The target was a DUF3717 domain-containing protein from Burkholderia.

Target sequence: MNSTTVLHIEQIERAINIWRARQPSVDGDPILCREARILAEPYALMIVNRATQIDAAHLSDTQRAAFDGAFSK

Starting nanobody, numbered sequentially along the chain: EVQLVESGGGVVQPGGSLRLSCAASGFTSSSYYESWVRQAPGKGPEWVSRIIVIVGITYYADSVKGRFTISRDNSKNTLYLQMNSLRPEDTALYYCARWDIRSDSEVSSSQGTLVTVSS

Computed backbone of the complex, before any changes:
């Protein structure tokens, strides 16, 4: 991947909240759906590292798909 | 505006357990994380534990890992700290705080509850 796109923490947060609204917990125990859980990792890492931005190239293909999927449909 | 009120402090012997509660009331318009902070007599504040509320991910200071557990009951809007295997060094004023994720700044904090670990 040769993308140089920068993502801000509020964009990742917005994606998480879109998924949370679309797919509230339906399997009884987990609070988060799969896509929200996938995005939770980079989100939490940014908070711990006090980073407000991340290079999109540092996201896995699965994380990138979860992010893009929040803004489609 | 959110208000945080904690409870559950007290005196306990070394090796004992205690659970702190922190009830939130009111509303915040931003995403936040919640934390437990302690301040021992004559010392500065020390971060103890943190939970990133919307994703449920938790973190602990090295000094409390394996002994303390942060958790949250979202239906009661209440944060907990389960403290096991308490040591005299854990004696401190414990308070909870809510932090704005984007600005990494404190939005609200509680007044504190004293935990004394003494034989």
């Amino acid at each position: 991947m040769n993308s140089t796109t920068v993502l801000h923490i509020e964009q990742i947060e917005r994606a998480i909240n879109i998924w949370r609204a679309r797919q509230p917990s339906v399997d009884g125990d987990p609070i988060l759906c799969r896509e929200a859980r996938i995005l939770a990792e980079p989100y939490a890492l940014m908070i711990v590292n006090r980073a407000t931005q991340i290079d999109a190239a540092h996201l896995s293909d699965t994380q990138r798909a979860a992010f893009d999927g929040a803004f489609s449909k | 505006e959110v208000q945080l009120v904690e409870s559950g402090g007290g005196v306990v012997q070394p090796g004992g357990s205690l659970r702190l509660s922190c009830a939130a009331s009111g509303f915040t318009s931003s995403s936040y994380y919640e934390s437990w902070v302690r301040q021992a007599p004559g010392k500065g504040p020390e971060w103890v534990s943190r939970i990133i509320v919307i994703v449920g991910i938790t973190y602990y200071a090295d000094s409390v890992k394996g002994r303390f557990t942060i958790s949250r009951d979202n239906s009661k809007n209440t944060l907990y700290l389960q403290m096991n295997s308490l040591r005299p060094e854990d004696t401190a004023l414990y308070y909870c705080a809510r932090w704005d994720i984007r600005s990494d700044s404190e939005v609200s904090s509680s007044q504190g509850t004293l935990v004394t670990v003494s034989s």

All structures and effects on binding were computed, and none was measured.

In the first step, histidine in place of the binder's Arg102 was predicted to favor binding. The arginine had rested against the target's Glu10 and formed a salt bridge with Glu13. Histidine lay against both glutamates and hydrogen-bonded to Glu13, so a compact polar ring may have suited this acidic patch better than a long charged chain. The variant became the template, the best design so far and the basis for further edits.

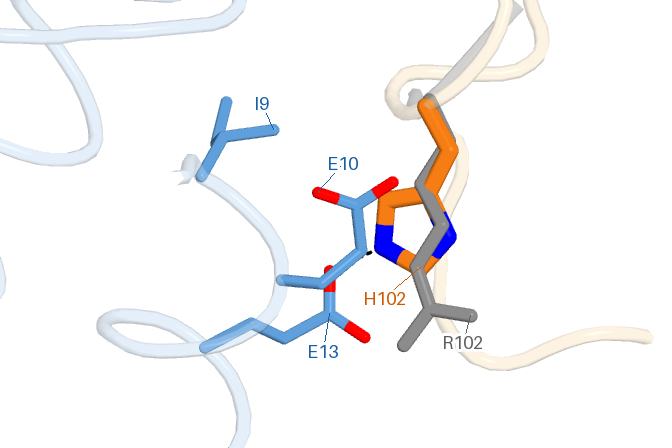
Histidine (orange) in place of the binder's Arg102 (gray), with the target's Ile9, Glu10 and Glu13 in blue. Each close-up shows one of several predicted models, with close polar atoms joined by dashes; some don't hold up in repeat predictions, and the text doesn't count them.

The next step put leucine in place of the binder's Ile54 and histidine in place of its Tyr59, and the computed outcome was a gain in binding. Isoleucine had touched the target's Tyr43, while leucine also reached Ile16 and Arg20. Position 59 met the target's Val48 both before and after. The wider reach of leucine was a plausible cause, although this step could not separate the two edits. Both were carried forward.

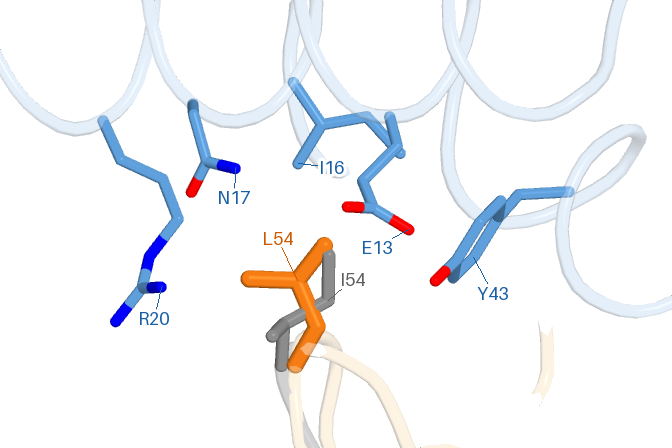
Leucine in place of the binder's Ile54, near the target's Ile16, Arg20 and Tyr43.

With serine in place of its Tyr32, the binder outperformed the template in the prediction. Tyrosine had made no consistent contact, whereas serine sat against the target's Ile47. Elsewhere, the binder's Trp99 gained the target's Ile47 and Arg50, and its Leu54 traded the target's Arg20 for Glu13. The binder's Ser31 lost a hydrogen bond to that glutamate, and its His59 left the target's Val48. Removing a bulky ring probably let the loops settle differently, and Ser32 joined the template.

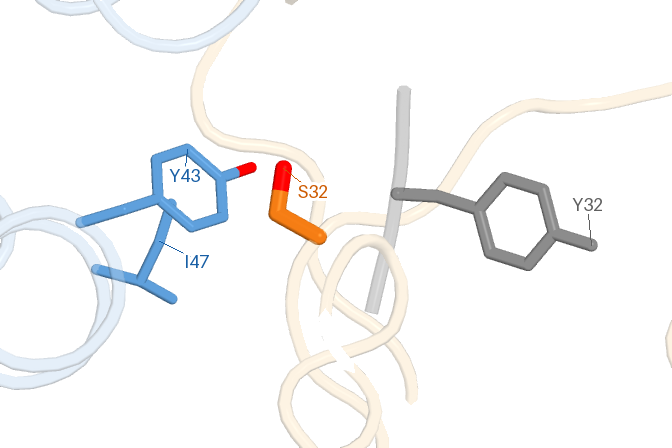
Serine in place of the binder's Tyr32, with the target's Tyr43 and Ile47.

The variant with lysine in place of the binder's His102 fell short of the template in modelled binding. In the template, histidine lay against the target's Glu10 and Glu13 and hydrogen-bonded to both, but lysine only grazed them. A positive charge alone was apparently a poor substitute for a well-placed ring, so His102 stayed.

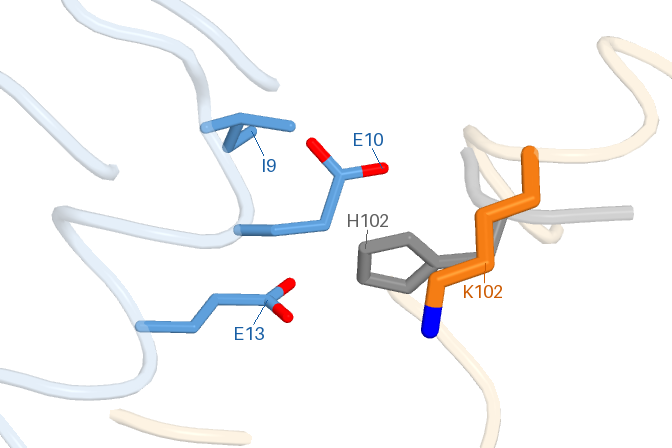
Lysine in place of the binder's His102, beside the target's Ile9, Glu10 and Glu13.

Compared with the template, a binder with glutamate in place of Ile101 was expected to bind far worse. Isoleucine had nestled among the target's Ile9, Ile47, Arg50 and Thr52. Glutamate kept only Ile9 and brought its negative charge close to the target's Glu10 and Glu13, while the binder's His102 stopped leaning on Glu10. Lost hydrophobic contact and charge repulsion probably both contributed, and the edit was dropped.

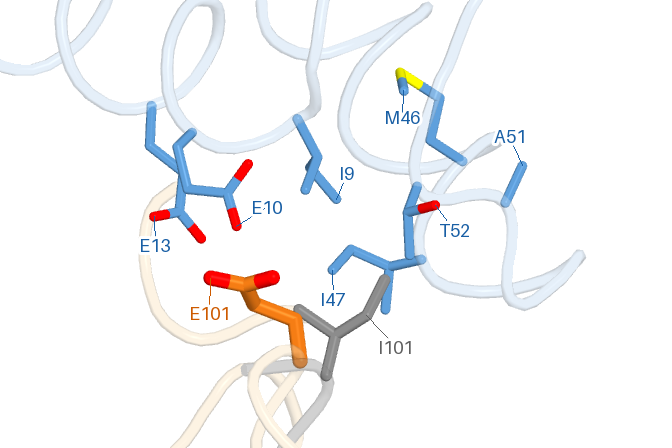
Glutamate in place of the binder's Ile101, among the target's Ile9, Glu10, Glu13, Ile47 and Thr52.

According to the prediction, asparagine in place of Val55 made the binder much worse at holding the target. Valine had contacted a hydrophobic cluster formed by the target's Ile16, Leu32, Ala40 and Tyr43. Asparagine retained only Ala40, and the binder's Ser32 came away from the target's Ile47. An amide is costly to bury without hydrogen-bond partners, which may explain the result. Val55 was kept.

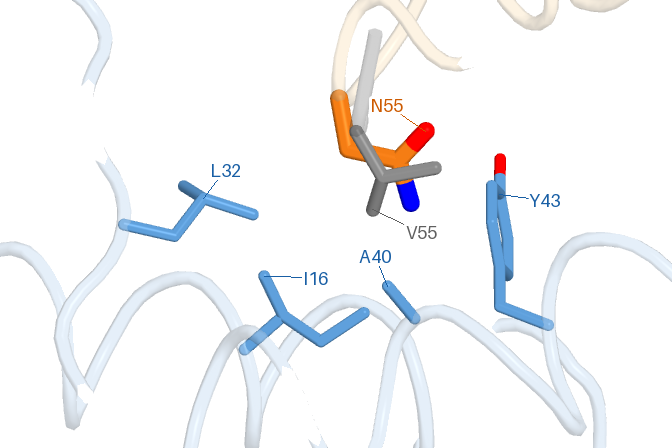
Asparagine in place of the binder's Val55, with the target's Ile16, Leu32, Ala40 and Tyr43.

Phenylalanine in place of the binder's Ser32 was predicted to disfavor binding. The ring hardly reached the target's Ile47, which serine had contacted, and the binder's Trp99 lost Ile47 as well. The hydrogen bond from the binder's Ser31 to the target's Glu13 returned. This resembled the earlier arrangement with tyrosine and suggested that an aromatic ring here hindered the fit around Ile47. The template was unchanged.

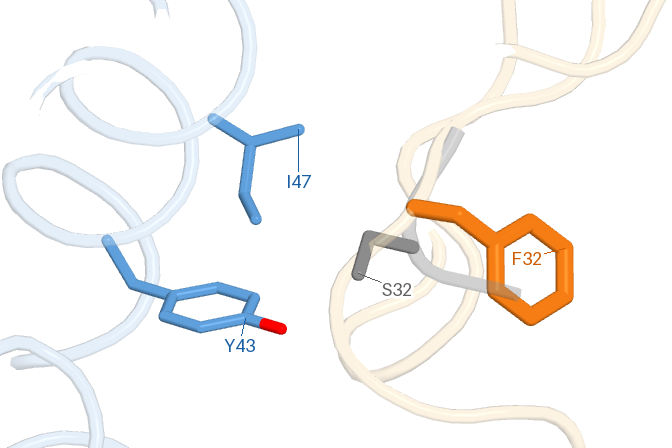
Phenylalanine in place of the binder's Ser32, with the target's Tyr43 and Ile47.

The computed outcome of methionine in place of the binder's Ile52 was a large loss of binding. Isoleucine had lain across the target's helical residues Tyr43, Ala44 and Ile47, and methionine gave up Tyr43. Since both side chains are hydrophobic, the difference probably came from shape, with branched isoleucine fitting the helix better than a flexible, unbranched chain. Ile52 remained.

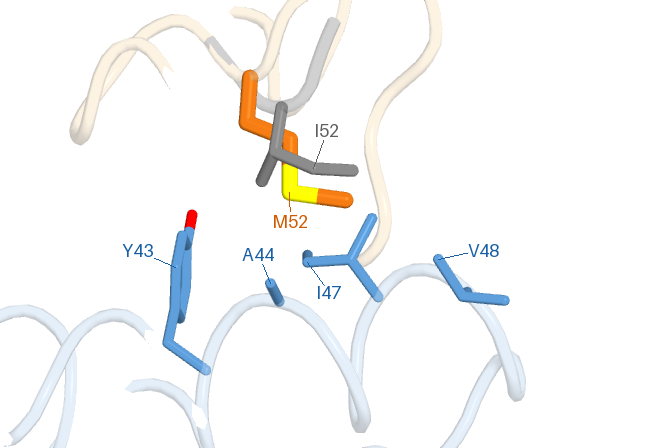
Methionine in place of the binder's Ile52, beside the target's Tyr43, Ala44, Ile47 and Val48.

With leucine in place of its own Arg50, the binder was predicted to underperform the template. The long arginine had reached the target's Val48, which leucine scarcely brushed. The binder's Ser31, Leu54 and His59 recovered their earlier contacts with the target's Glu13, Arg20 and Val48, respectively. However, its Ser32 and Trp99 lost the target's Ile47, and its Ile101 lost the target's Thr52. The exchange appeared unfavorable, and arginine was retained.

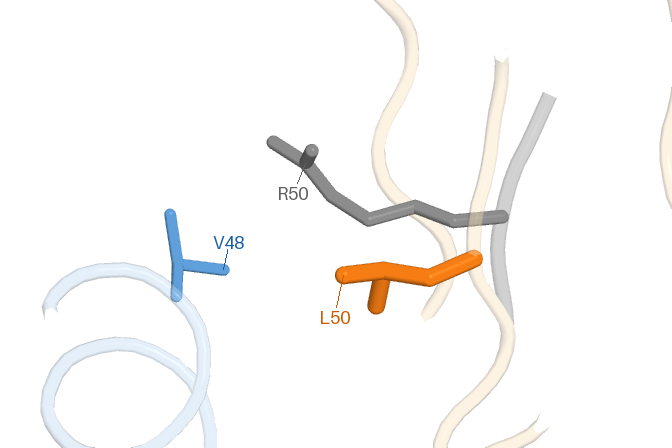
Leucine in place of the binder's Arg50, with the target's Val48.

The variant with glutamate in place of the binder's Trp99 trailed the template in predicted binding. Tryptophan had covered the target's Ile47 and Arg50, whereas glutamate formed a salt bridge with that arginine and left Ile47. Charge pairs near a protein surface compete with water, and this one seemingly did not repay the loss of a broad aromatic contact. Trp99 stayed.

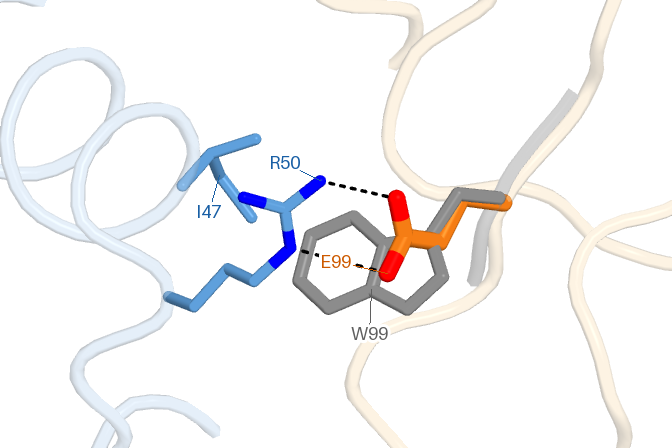
Glutamate in place of the binder's Trp99, near the target's Ile47 and Arg50.

Against the template, a binder with isoleucine in place of Leu54 and tyrosine in place of Trp99 was expected to bind about equally well. Position 54 kept the target's Glu13 and Tyr43 but lost Ile16, and position 99 kept the target's Arg50 but lost Ile47. A new hydrogen bond from the binder's Tyr33 to the target's Arg50 may have compensated. Neither edit was adopted.

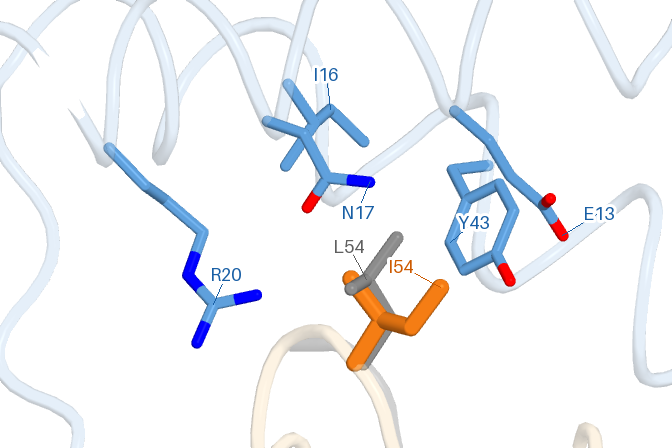
Isoleucine in place of the binder's Leu54, with the target's Glu13, Ile16 and Tyr43.

In the prediction, isoleucine in place of Leu54, this time alone, made the binder worse at holding the target. Like leucine, it touched the target's Glu13, Ile16 and Tyr43, but the binder's Ser32 and Trp99 both lost the target's Ile47. Branching closer to the backbone may have shifted how the binder sat. The comparison also suggested that Tyr99 had offset a cost in the preceding step. Leu54 was kept.

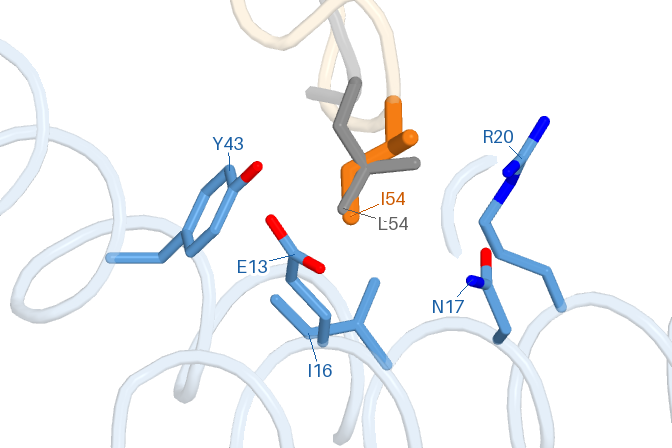
Isoleucine in place of the binder's Leu54, near the target's Glu13, Ile16, Asn17, Arg20 and Tyr43.

Phenylalanine in place of the binder's Arg50 strongly disfavored modelled binding. The ring still met the target's Val48, and the binder's Ser31, Leu54 and His59 regained the same contacts as with leucine at this position. Its Ser32 lost the target's Ile47, and its Trp99 lost the target's Ile47 and Arg50. Both replacements thus hinted that the binder's arginine supported the fit of other residues, and it stayed in the template.

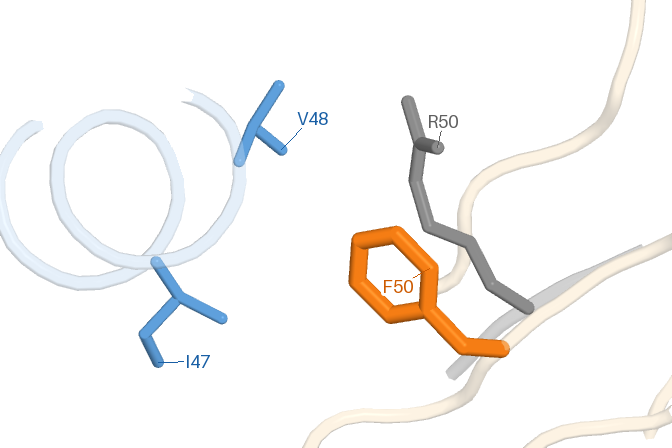
Phenylalanine in place of the binder's Arg50, beside the target's Ile47 and Val48.

For serine in place of the binder's Leu54, the predicted outcome was a large loss of binding. Leucine had rested on the target's Glu13, Ile16 and Tyr43. The serine variant could not be placed reliably on the target, so its contacts could not be interpreted. A small polar side chain presumably supplied too little nonpolar surface, and the edit was discarded.

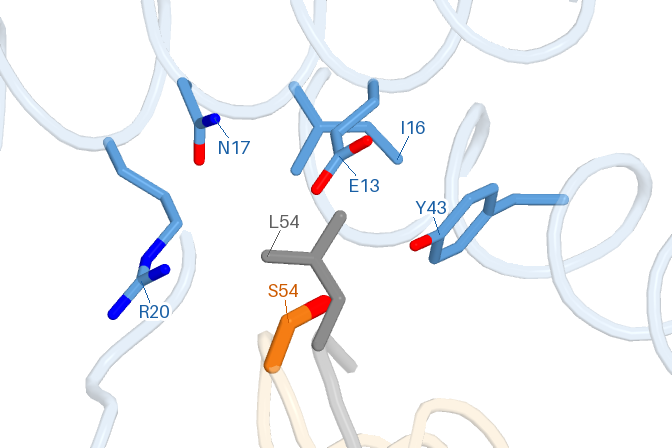
Serine in place of the binder's Leu54, with the target's Glu13, Ile16 and Tyr43.

With isoleucine in place of its Ser32, the binder fell far below the template in the prediction. The contact with the target's Ile47 disappeared, and isoleucine found no lasting partner. Together with the tyrosine and phenylalanine results, this pointed to a position that tolerated bulk poorly, whether aromatic or aliphatic. Serine was retained.

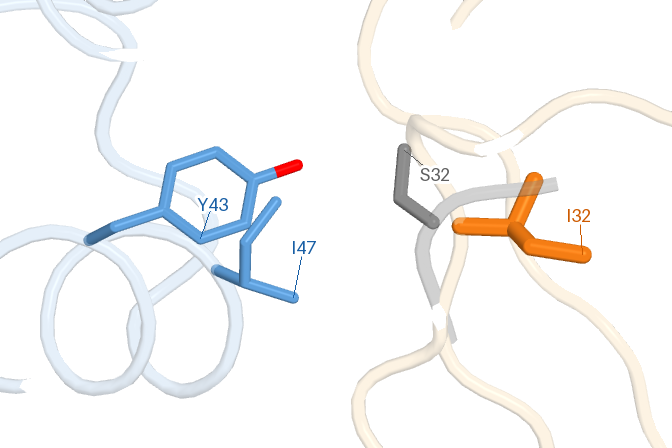
Isoleucine in place of the binder's Ser32, with the target's Tyr43 and Ile47.

The variant with alanine in place of both Ser32 and Val55 of the binder greatly underperformed the template in computed binding. Position 32 went from resting on the target's Ile47 to skimming Tyr43. Position 55 kept the target's Ala40 but lost Ile16, Leu32 and Tyr43. That loss echoed the asparagine variant, although the blame could not be assigned to either alanine alone. Neither was carried forward.

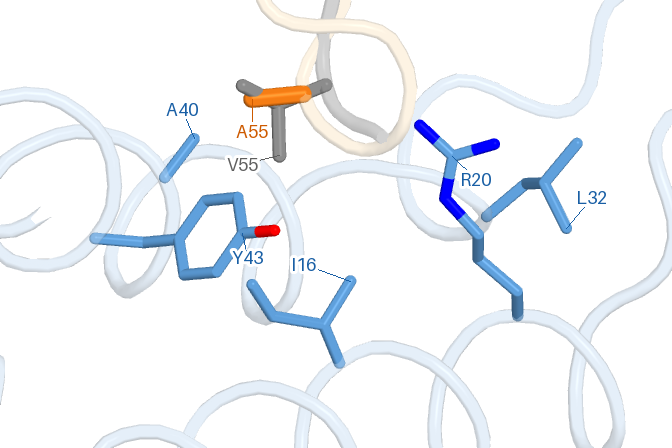
Alanine in place of the binder's Val55, with the target's Ile16, Leu32, Ala40 and Tyr43.

Relative to the template, a binder with alanine in place of Tyr33 was predicted to bind better. Tyrosine had lain against the target's Ile47, which alanine only just reached. The binder's His102 also stopped pressing against the target's Glu13, though their hydrogen bond persisted. These reduced contacts did not explain the gain. Ala33 entered the template.

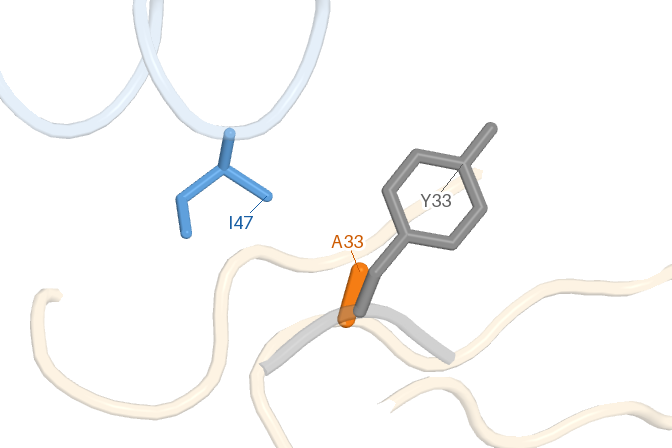
Alanine in place of the binder's Tyr33, with the target's Ile47.

As modelled, tyrosine in place of Leu54 left the binder worse at holding the target. Tyrosine preserved the contacts with the target's Glu13, Ile16 and Tyr43, hydrogen-bonded to the backbone of Glu13, and used its own backbone to bond to the target's Arg20. The binder's neighboring Val55, however, lost the target's Leu32. The larger ring may have displaced the loop enough to outweigh the new bonds, and Leu54 stayed.

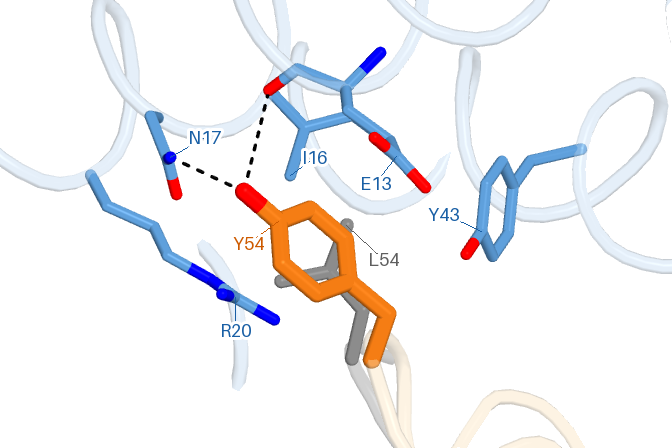
Tyrosine in place of the binder's Leu54, among the target's Glu13, Ile16, Arg20 and Tyr43.

Arginine in place of the binder's His102 was predicted to disfavor binding. It restored the salt bridge with the target's Glu13 but gave up histidine's hydrogen bonds to Glu10 and Glu13 and its close fit against Glu10. As in the first step, histidine seemed the better match for this pair of glutamates, and it was kept.

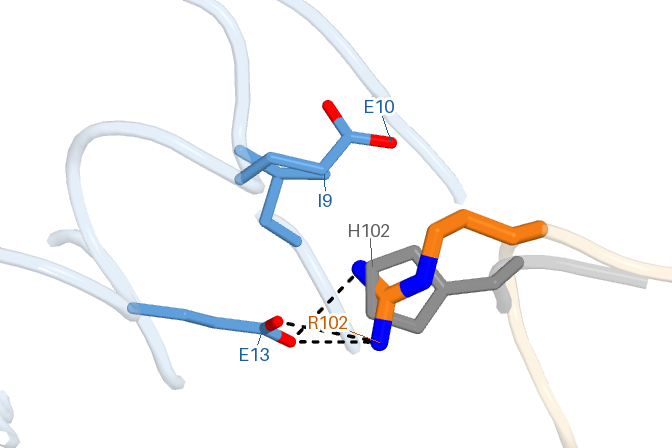
Arginine in place of the binder's His102, beside the target's Ile9, Glu10 and Glu13.

The best design overall was therefore the template carrying Ser32, Ala33, Leu54, His59 and His102. It was predicted to bind far better than the starting nanobody, and its interface was modelled with confidence.

Final sequence: EVQLVESGGGVVQPGGSLRLSCAASGFTSSSSAESWVRQAPGKGPEWVSRIIVLVGITHYADSVKGRFTISRDNSKNTLYLQMNSLRPEDTALYYCARWDIHSDSEVSSSQGTLVTVSS

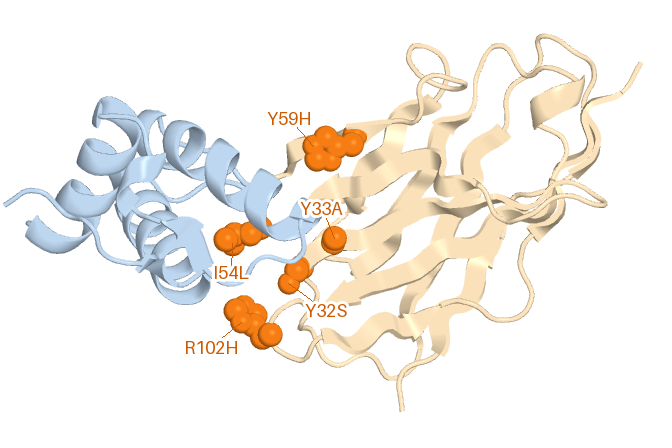
The whole final complex, with the target pale blue, the binder pale orange and the side chains that differ from the start as orange spheres.

Against this target, the predictions favored a hydrophobic center of closely fitted aliphatic side chains. The binder's Ile52 lay on the target's Tyr43, Ala44 and Ile47, and its Leu54 on the target's Glu13, Ile16 and Tyr43. Its Val55 met the target's Ile16, Leu32, Ala40 and Tyr43, and its Ile101 met the target's Ile9, Ile47, Arg50 and Thr52. The binder's Ile57, which was never varied, added contact with the target's Ala40 and Ala44.

Around that center, the predictions favored histidine at binder position 102 for hydrogen bonds to the target's Glu10 and Glu13, an aromatic ring at 99 against the target's Arg50, and arginine at binder position 50 beside the target's Val48. The binder's Asp104, also never varied, formed a salt bridge with the target's Arg50. Small side chains were preferred at binder positions 32 and 33, namely serine and alanine.

The changes to avoid in the binder, by the same predictions, were bulk at 32, methionine at 52, polar or charged replacements at 54, 55 and 101, and hydrophobic replacements at 50. Even leucine and isoleucine were not interchangeable at 54, and a new salt bridge or hydrogen bond did not improve predicted binding when it came at the expense of a close fit.